The target is a nitrite transporter.

Target sequence: MFNQDKYLSVRWLKGGRAYPELDCFGIVNEVRRDLGLHEWPDFAGVTKDSGGLNREARKLMLSLQRCEPCEGAGVACYSGSTVTHVGVVVVLNGRLHVAECNPKSNVSFTPVAQFVRRFVKVEFWK

Starting minibinder sequence: SFLTEEEQDFLSNILLALKYEYGGPPSSYSRAIIEREVEWFFEDNPDIDVDITKEEAVDALFAAVR

Predicted starting complex, target first:
Amino acid sequence: MFNQDKYLSVRWLKGGRAYPELDCFGIVNEVRRDLGLHEWPDFAGVTKDSGGLNREARKLMLSLQRCEPCEGAGVACYSGSTVTHVGVVVVLNGRLHVAECNPKSNVSFTPVAQFVRRFVKVEFWK
Amino acid sequence: SFLTEEEQDFLSNILLALKYEYGGPPSSYSRAIIEREVEWFFEDNPDIDVDITKEEAVDALFAAVR
Repeated sequence: MFNQDKYLSVRWLKGGRAYPELDCFGIVNEVRRDLGLHEWPDFAGVTKDSGGLNREARKLMLSLQRCEPCEGAGVACYSGSTVTHVGVVVVLNGRLHVAECNPKSNVSFTPVAQFVRRFVKVEFWK
Repeated sequence: SFLTEEEQDFLSNILLALKYEYGGPPSSYSRAIIEREVEWFFEDNPDIDVDITKEEAVDALFAAVR
């Protein structure tokens, strides 16, 4: 069972890959580990403001498939043609949510419909 | 006269949100439901850089689901 409360202790850290200090990439693998899913590359050294987020996310997508939102799926969020944010899908109370980690808010869980309204384009990959 | 790829992506993203908010077949979405969802997108994404107006988006979506 997915433990949402574990993530209350998370603090955003640029390049964070080890609980409880995570960034947007770090939460993806932490959640996937908790779900018992295959871990993806940890994207060591990649951050939002390094210019490498889009490159490494797209590189990972070459090994994944587009999908409908489902538990454990990666989420790619676009500004124009560039991936600018990532997250991961979880099931909470029978509904799909996106788990994401941001500098000020740390971890949040947002229903898929509400989450996608923040972007022009959102894709799901597994 | 053609929708750009970005406009098409935006409209597809709105349809995705409608699916997960309301369910049911797209043909059941009233114009009012589509208008509300479009309004929410512009409110939640105030820096949107897509060259389409709220009314154009509503018209395109309503036509697409009929």

The structures and outcomes here were computed rather than measured, so every effect on binding should be read as a prediction.

Round 1 applied D9E+F10M+F41P to the starting design, the first parent, and ranked far worse. Binder Asp9 had formed a salt bridge with target Lys121, while Phe10 had rested on target Val120 and Phe41 on target Val116 and Arg117. The variant could not be placed reliably. Proline may have disrupted the binder's second helix, but its effect was not separated from the others.

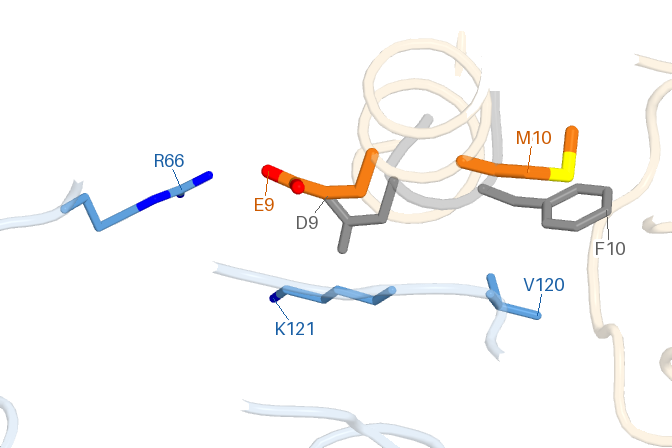
D9E and F10M near target Arg66, Val120 and Lys121, with old side chains in gray, new ones in orange and target residues in blue. Dashes in these pictures mark polar contacts in a single prediction; only those that persist from model to model count as bonds in the text.

In round 2, K19R+F41Y+I48V made predicted affinity much lower. The parent's Lys19 had paired with target Glu68, its Phe41 had covered target Val116 and Arg117, and its Ile48 had leaned on target Val120. Each substitution was chemically conservative, yet together they left no dependable model of the complex, and none could be blamed individually.

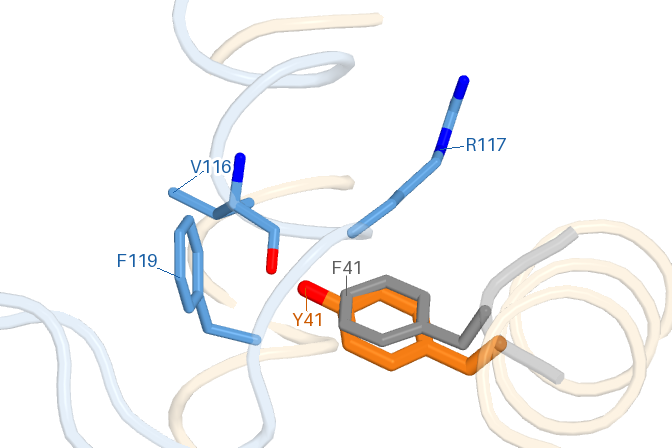
F41Y beside target Val116, Arg117 and Phe119.

K54E, in round 3, was predicted to be very harmful. Binder Lys54 sat in the third helix without a lasting target contact, so the contacts did not explain why this charge reversal left the binding position uncertain.

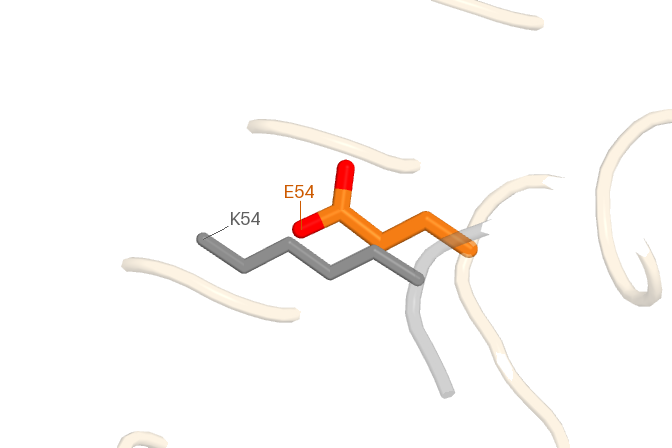
K54E, with no target residue close enough to draw.

With E6T+D44G in round 4, predicted affinity increased, and the variant became the parent. Binder position 6 only grazed target Val120 before and after. In the second helix, Asp44 had formed a salt bridge with target Arg117, whereas Gly44 merely brushed Arg117 and Arg118. The neighboring binder Asn45 gained a hydrogen bond to the backbone of target Arg117 and contact with Phe119. Binder Asn13 also settled against target Val116, while Val50 lost touch with target Val120. Glycine's flexibility may have let the following loop fit better, although D44G was not tested alone.

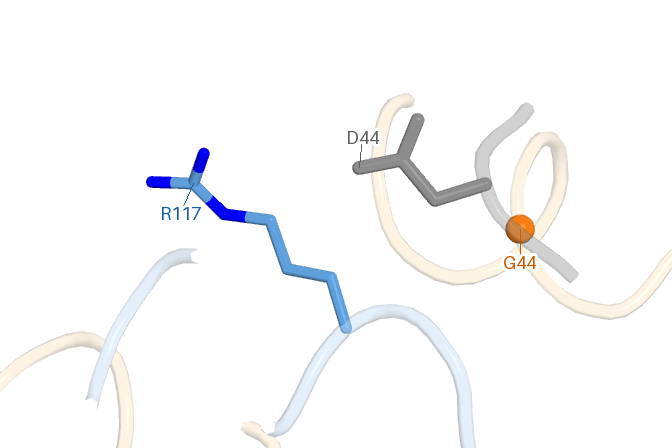
D44G next to target Arg117.

Round 5 tested E37D, which was predicted to be harmless but brought no gain, so the parent stayed. The shorter acidic side chain still reached from the second helix to form a salt bridge with target Arg117. Binder Asn13 lost its packing against target Val116 at no evident cost.

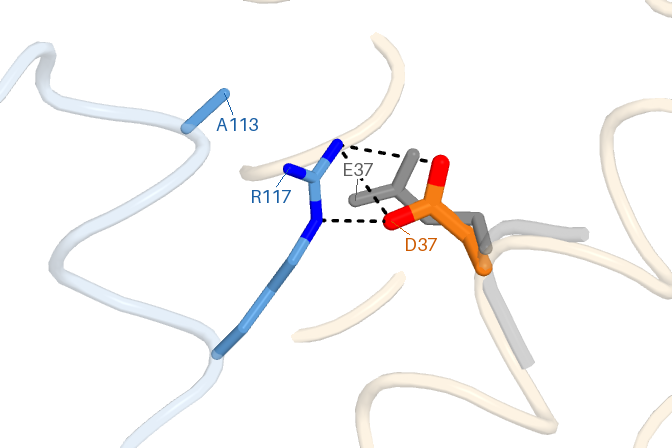
E37D with target Ala113 and Arg117.

N13E+F41W was predicted to diminish binding sharply in round 6. From the first helix, binder Asn13 had hydrogen-bonded to the backbone of target Val116 and Phe119, while Phe41 had lain against target Val116 and Arg117. No convincing bound arrangement emerged. Glutamate lacks asparagine's side-chain hydrogen-bond donor, and tryptophan needs more room than phenylalanine, so either change could have been responsible.

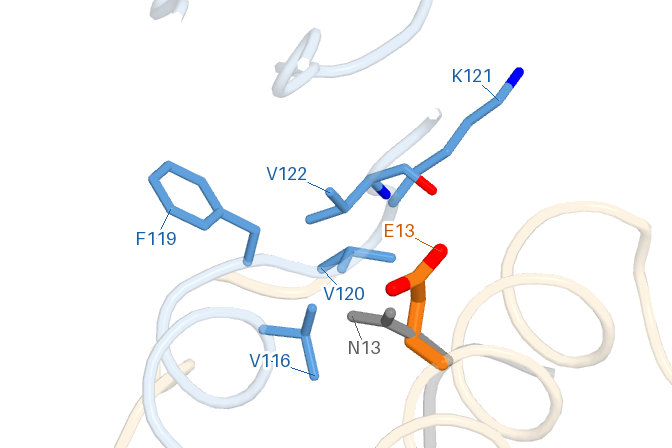
N13E overlaid on the parent's pose, with target Val116, Phe119, Val120, Lys121 and Val122.

Round 7 brought D9Q+N13W+E21W, which ranked far worse. In the parent, Asp9 had touched target Lys121, Asn13 had bonded to the target backbone, and Glu21 had formed a salt bridge with target Arg117. The variant had no reliable placement. This fitted a need for a small amide at binder position 13, though losing the acid at 21 could also have mattered.

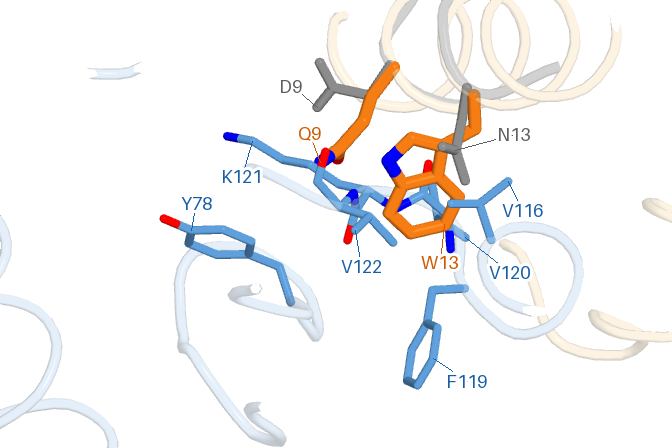
N13W and D9Q overlaid on the parent's pose, near target residues including Val116, Phe119, Val120 and Lys121.

In round 8, F41M was predicted to boost binding and was carried forward. Binder Met41 kept phenylalanine's contact with target Arg117 but not that with Val116. Binder Asn45 gained a hydrogen bond to the backbone of target Phe119, while Ala17 eased away from target Ala113. A flexible hydrophobic chain in place of a rigid ring may have allowed the nearby loop to meet the target backbone more favorably.

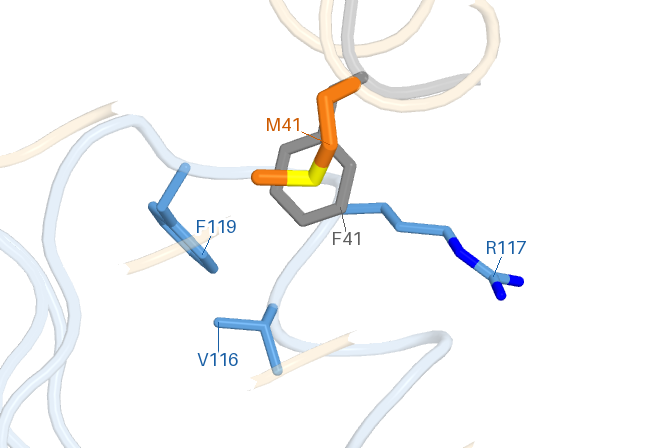
F41M alongside target Val116, Arg117 and Phe119.

Predicted affinity decreased steeply with A17I in round 9. Binder Ala17, in the first helix, had only skimmed target Ala113, and the isoleucine variant found no well-defined position on the target. Light contact need not mean spare room: the larger, branched side chain may have crowded the interface or the binder's own helices.

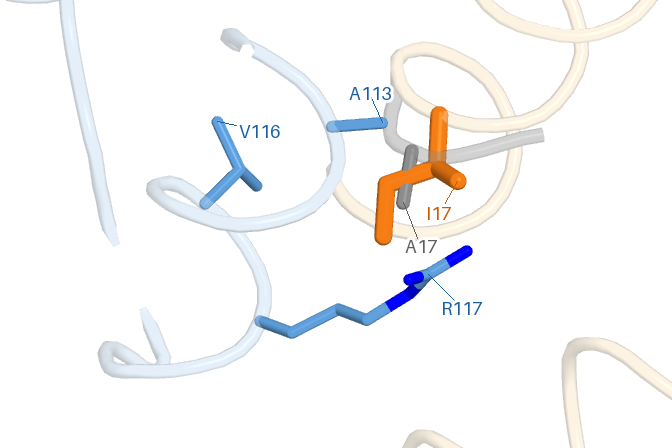
A17I near target Ala113, Val116 and Arg117.

Round 10 combined D9L+F10R+M41E and was predicted to be strongly harmful. Binder Asp9, Phe10 and Met41 had rested against target Lys121, Val120 and Arg117, respectively, but the new complex was too uncertain for contacts to be read. Plausible costs included removing an acid beside a lysine and putting charges where hydrophobic side chains had packed.

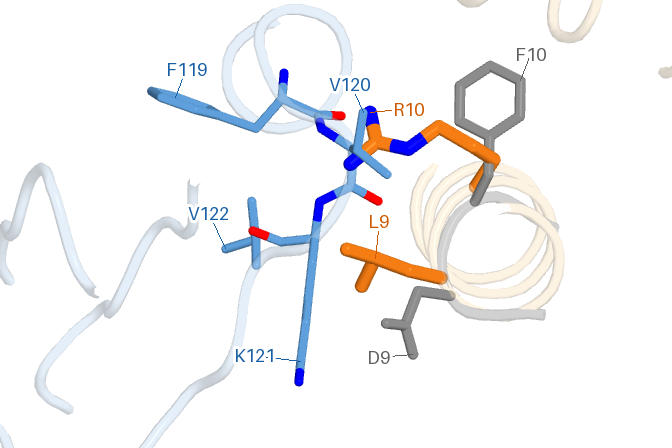
D9L and F10R overlaid on the parent's pose, with target Phe119, Val120, Lys121 and Val122.

E37P ranked far worse in round 11. It removed binder Glu37's salt bridge with target Arg117 and left no trustworthy pose. Since aspartate had been tolerated here, the likely causes were the missing charge, proline's disruption of the second helix, or both.

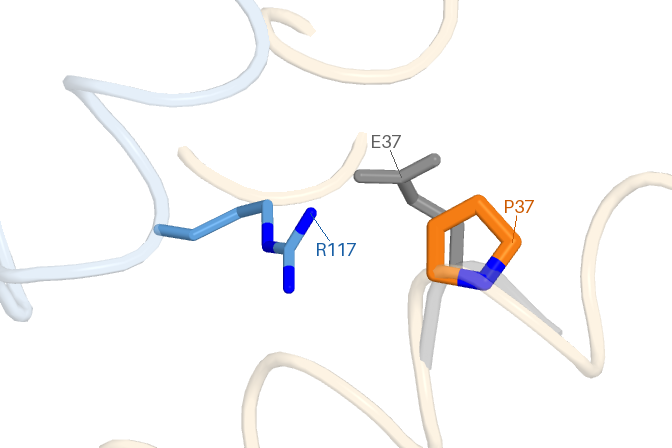
E37P beside target Arg117.

In round 12, D51E left predicted affinity about the same and was not kept. This binder loop position retained its negative charge and made no persistent target contact with either side chain.

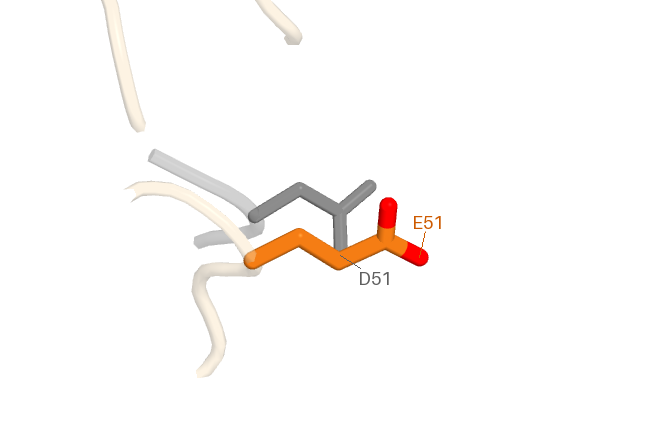
D51E, with no target residue within drawing range.

For Y20F+G44K in round 13, predicted affinity was much lower. Binder Phe20 preserved tyrosine's contacts with target Pro69, Leu96 and Val112 and added Ala113, while Lys44 only brushed target Arg117. Binder Asn45, however, lost its packing against target Phe119 and its hydrogen bonds to the backbone of Phe119 and Val120. That suggested replacing the adjacent glycine had disturbed the loop, although a role for the tyrosine hydroxyl could not be excluded.

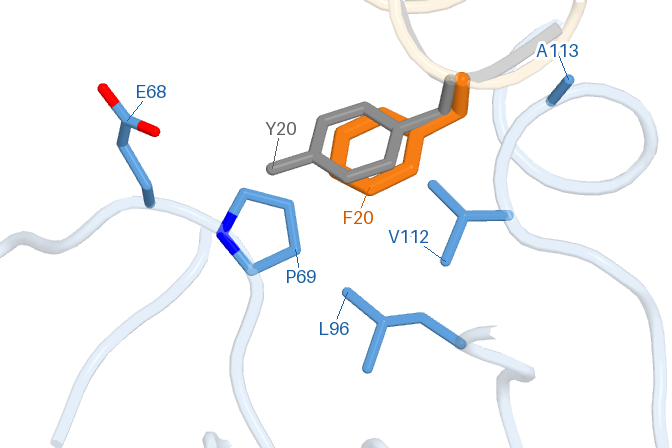
Y20F among target Glu68, Pro69, Leu96, Val112 and Ala113.

P26A, the mutation in round 14, was predicted to be harmless, and the parent was unchanged. Neither proline nor alanine engaged the target steadily from this binder loop, and proline's rigidity appeared dispensable there.

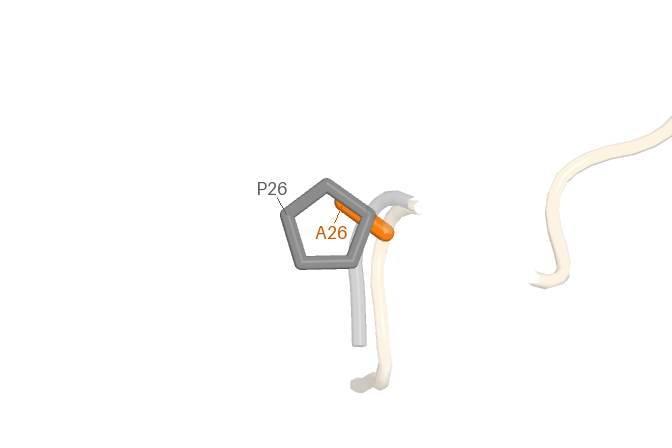
P26A, with no target residue near enough to show.

Round 15 tried T6I+W40R+V50I, which ranked about level with the parent and was not adopted. Binder Ile6 grazed target Val120 as threonine had, and position 50 remained without steady contact. Binder Arg40 lay against target Arg117, as Trp40 had, but brought like charges together. Any repulsion was apparently small or offset by the other mutations.

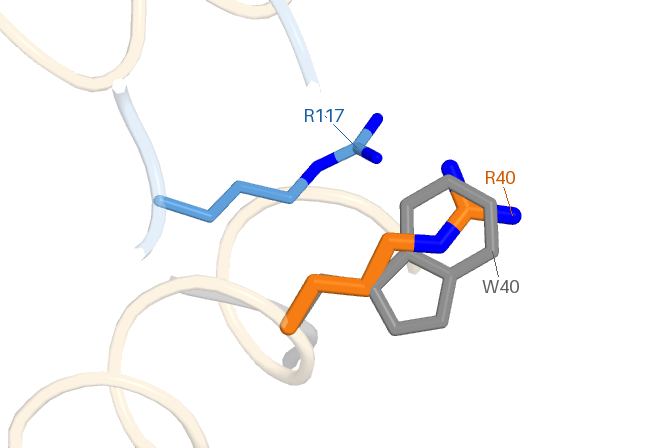
W40R next to target Arg117.

In round 16, K19L+W40K was predicted to diminish binding greatly. Binder Leu19 could not maintain lysine's salt bridge with target Glu68 and made no lasting contact. Binder Lys40 still lay against target Arg117, now with like charges close, and Asn45 lost its hydrogen bond to the backbone of target Phe119. Because a positive charge at 40 had been tolerated in round 15, the lost salt bridge was the stronger suspect, though it was not isolated.

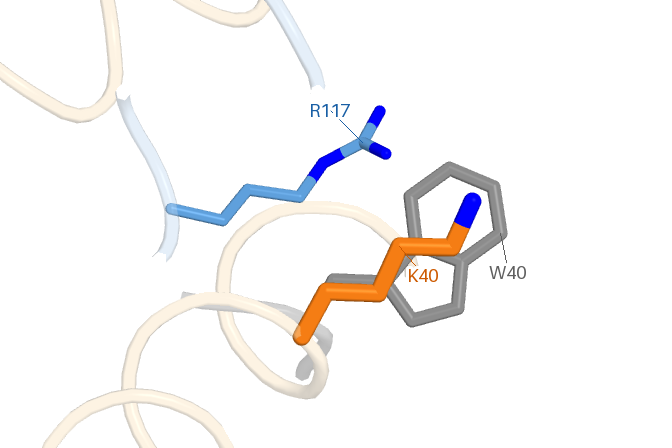
W40K next to target Arg117.

F10W+K19H+N45I ranked far worse in round 17. Binder Trp10 kept the contact with target Val120, but His19 lost the pairing with target Glu68. Binder Ile45 lay against target Arg118, Phe119 and Val120 without asparagine's hydrogen bonds to the backbone of Arg117, Phe119 and Val120. Hydrophobic contact seemed a poor substitute for these polar interactions, although the individual costs were unresolved.

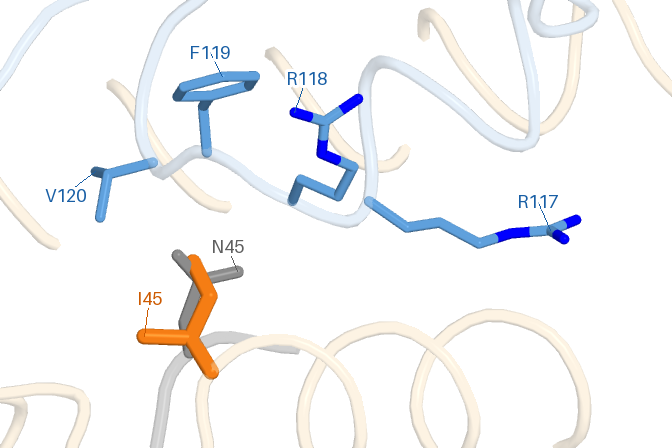
N45I along target Arg117, Arg118, Phe119 and Val120.

Predicted affinity was higher with V50I+A60I+V65T in round 18, and this variant became the parent. Neither binder loop position 50 nor third-helix positions 60 and 65 touched the target steadily before or after, and binder Leu16 lost contact with target Pro69. The contacts therefore did not explain the gain. Better packing within the binder was one possibility.

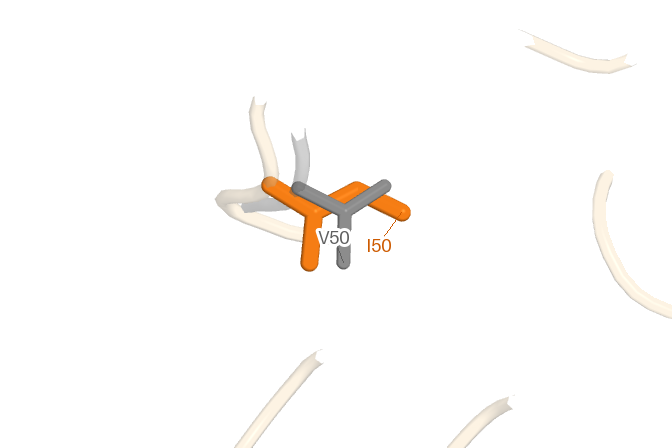
V50I, with no target residue close enough to appear.

Round 19 tested S30T, which left predicted affinity essentially unchanged and was not retained. The mutation added a methyl group in a binder loop, where neither serine nor threonine made a sustained target contact.

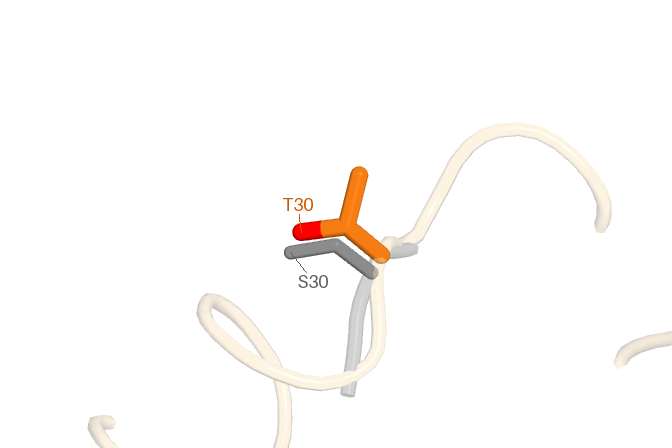
S30T, with no target residue in drawing range.

The best design was the one from round 18. It carried E6T+F41M+D44G+V50I+A60I+V65T, ranked far better than the start, and had a confidently predicted interface.

Final sequence: SFLTETEQDFLSNILLALKYEYGGPPSSYSRAIIEREVEWMFEGNPDIDIDITKEEAVDILFAATR

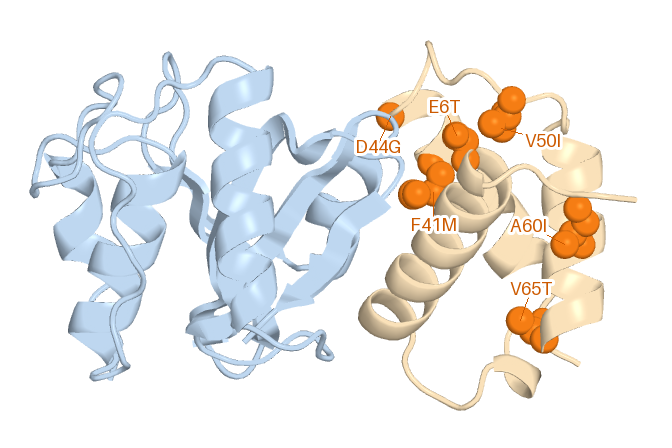
The whole final complex, with the target in pale blue, the binder in pale orange and side chains that differ from the start as orange spheres.

Overall, the predictions favored a binder that hydrogen-bonded to the target backbone from Val116 to Val120, using small amides at binder positions 13 and 45. Hydrophobic side chains surrounded these bonds: binder Phe10 and Ile48 on target Val120, Leu16 on target Val116, and the ring of Tyr20 on the nearby target patch of Pro69, Leu96 and Val112. Target Arg117 was met by both charge and packing, with acids at binder positions 21 and 37 and with Trp40 and Met41 alongside. Binder Lys19 supplied a positive partner for target Glu68, and Asp9 lay against target Lys121.

The predictions also favored flexible methionine over phenylalanine at binder position 41, small alanine over isoleucine at 17, and probably glycine at 44. They disfavored proline in the second helix and variants that replaced Asn13, Lys19 or Asn45, although those residues were only changed in combination with others. Positions away from the interface could not be assumed neutral: single mutations at binder loop positions 26, 30 and 51 were predicted to be harmless, but reversing the charge at Lys54 was predicted to be very harmful.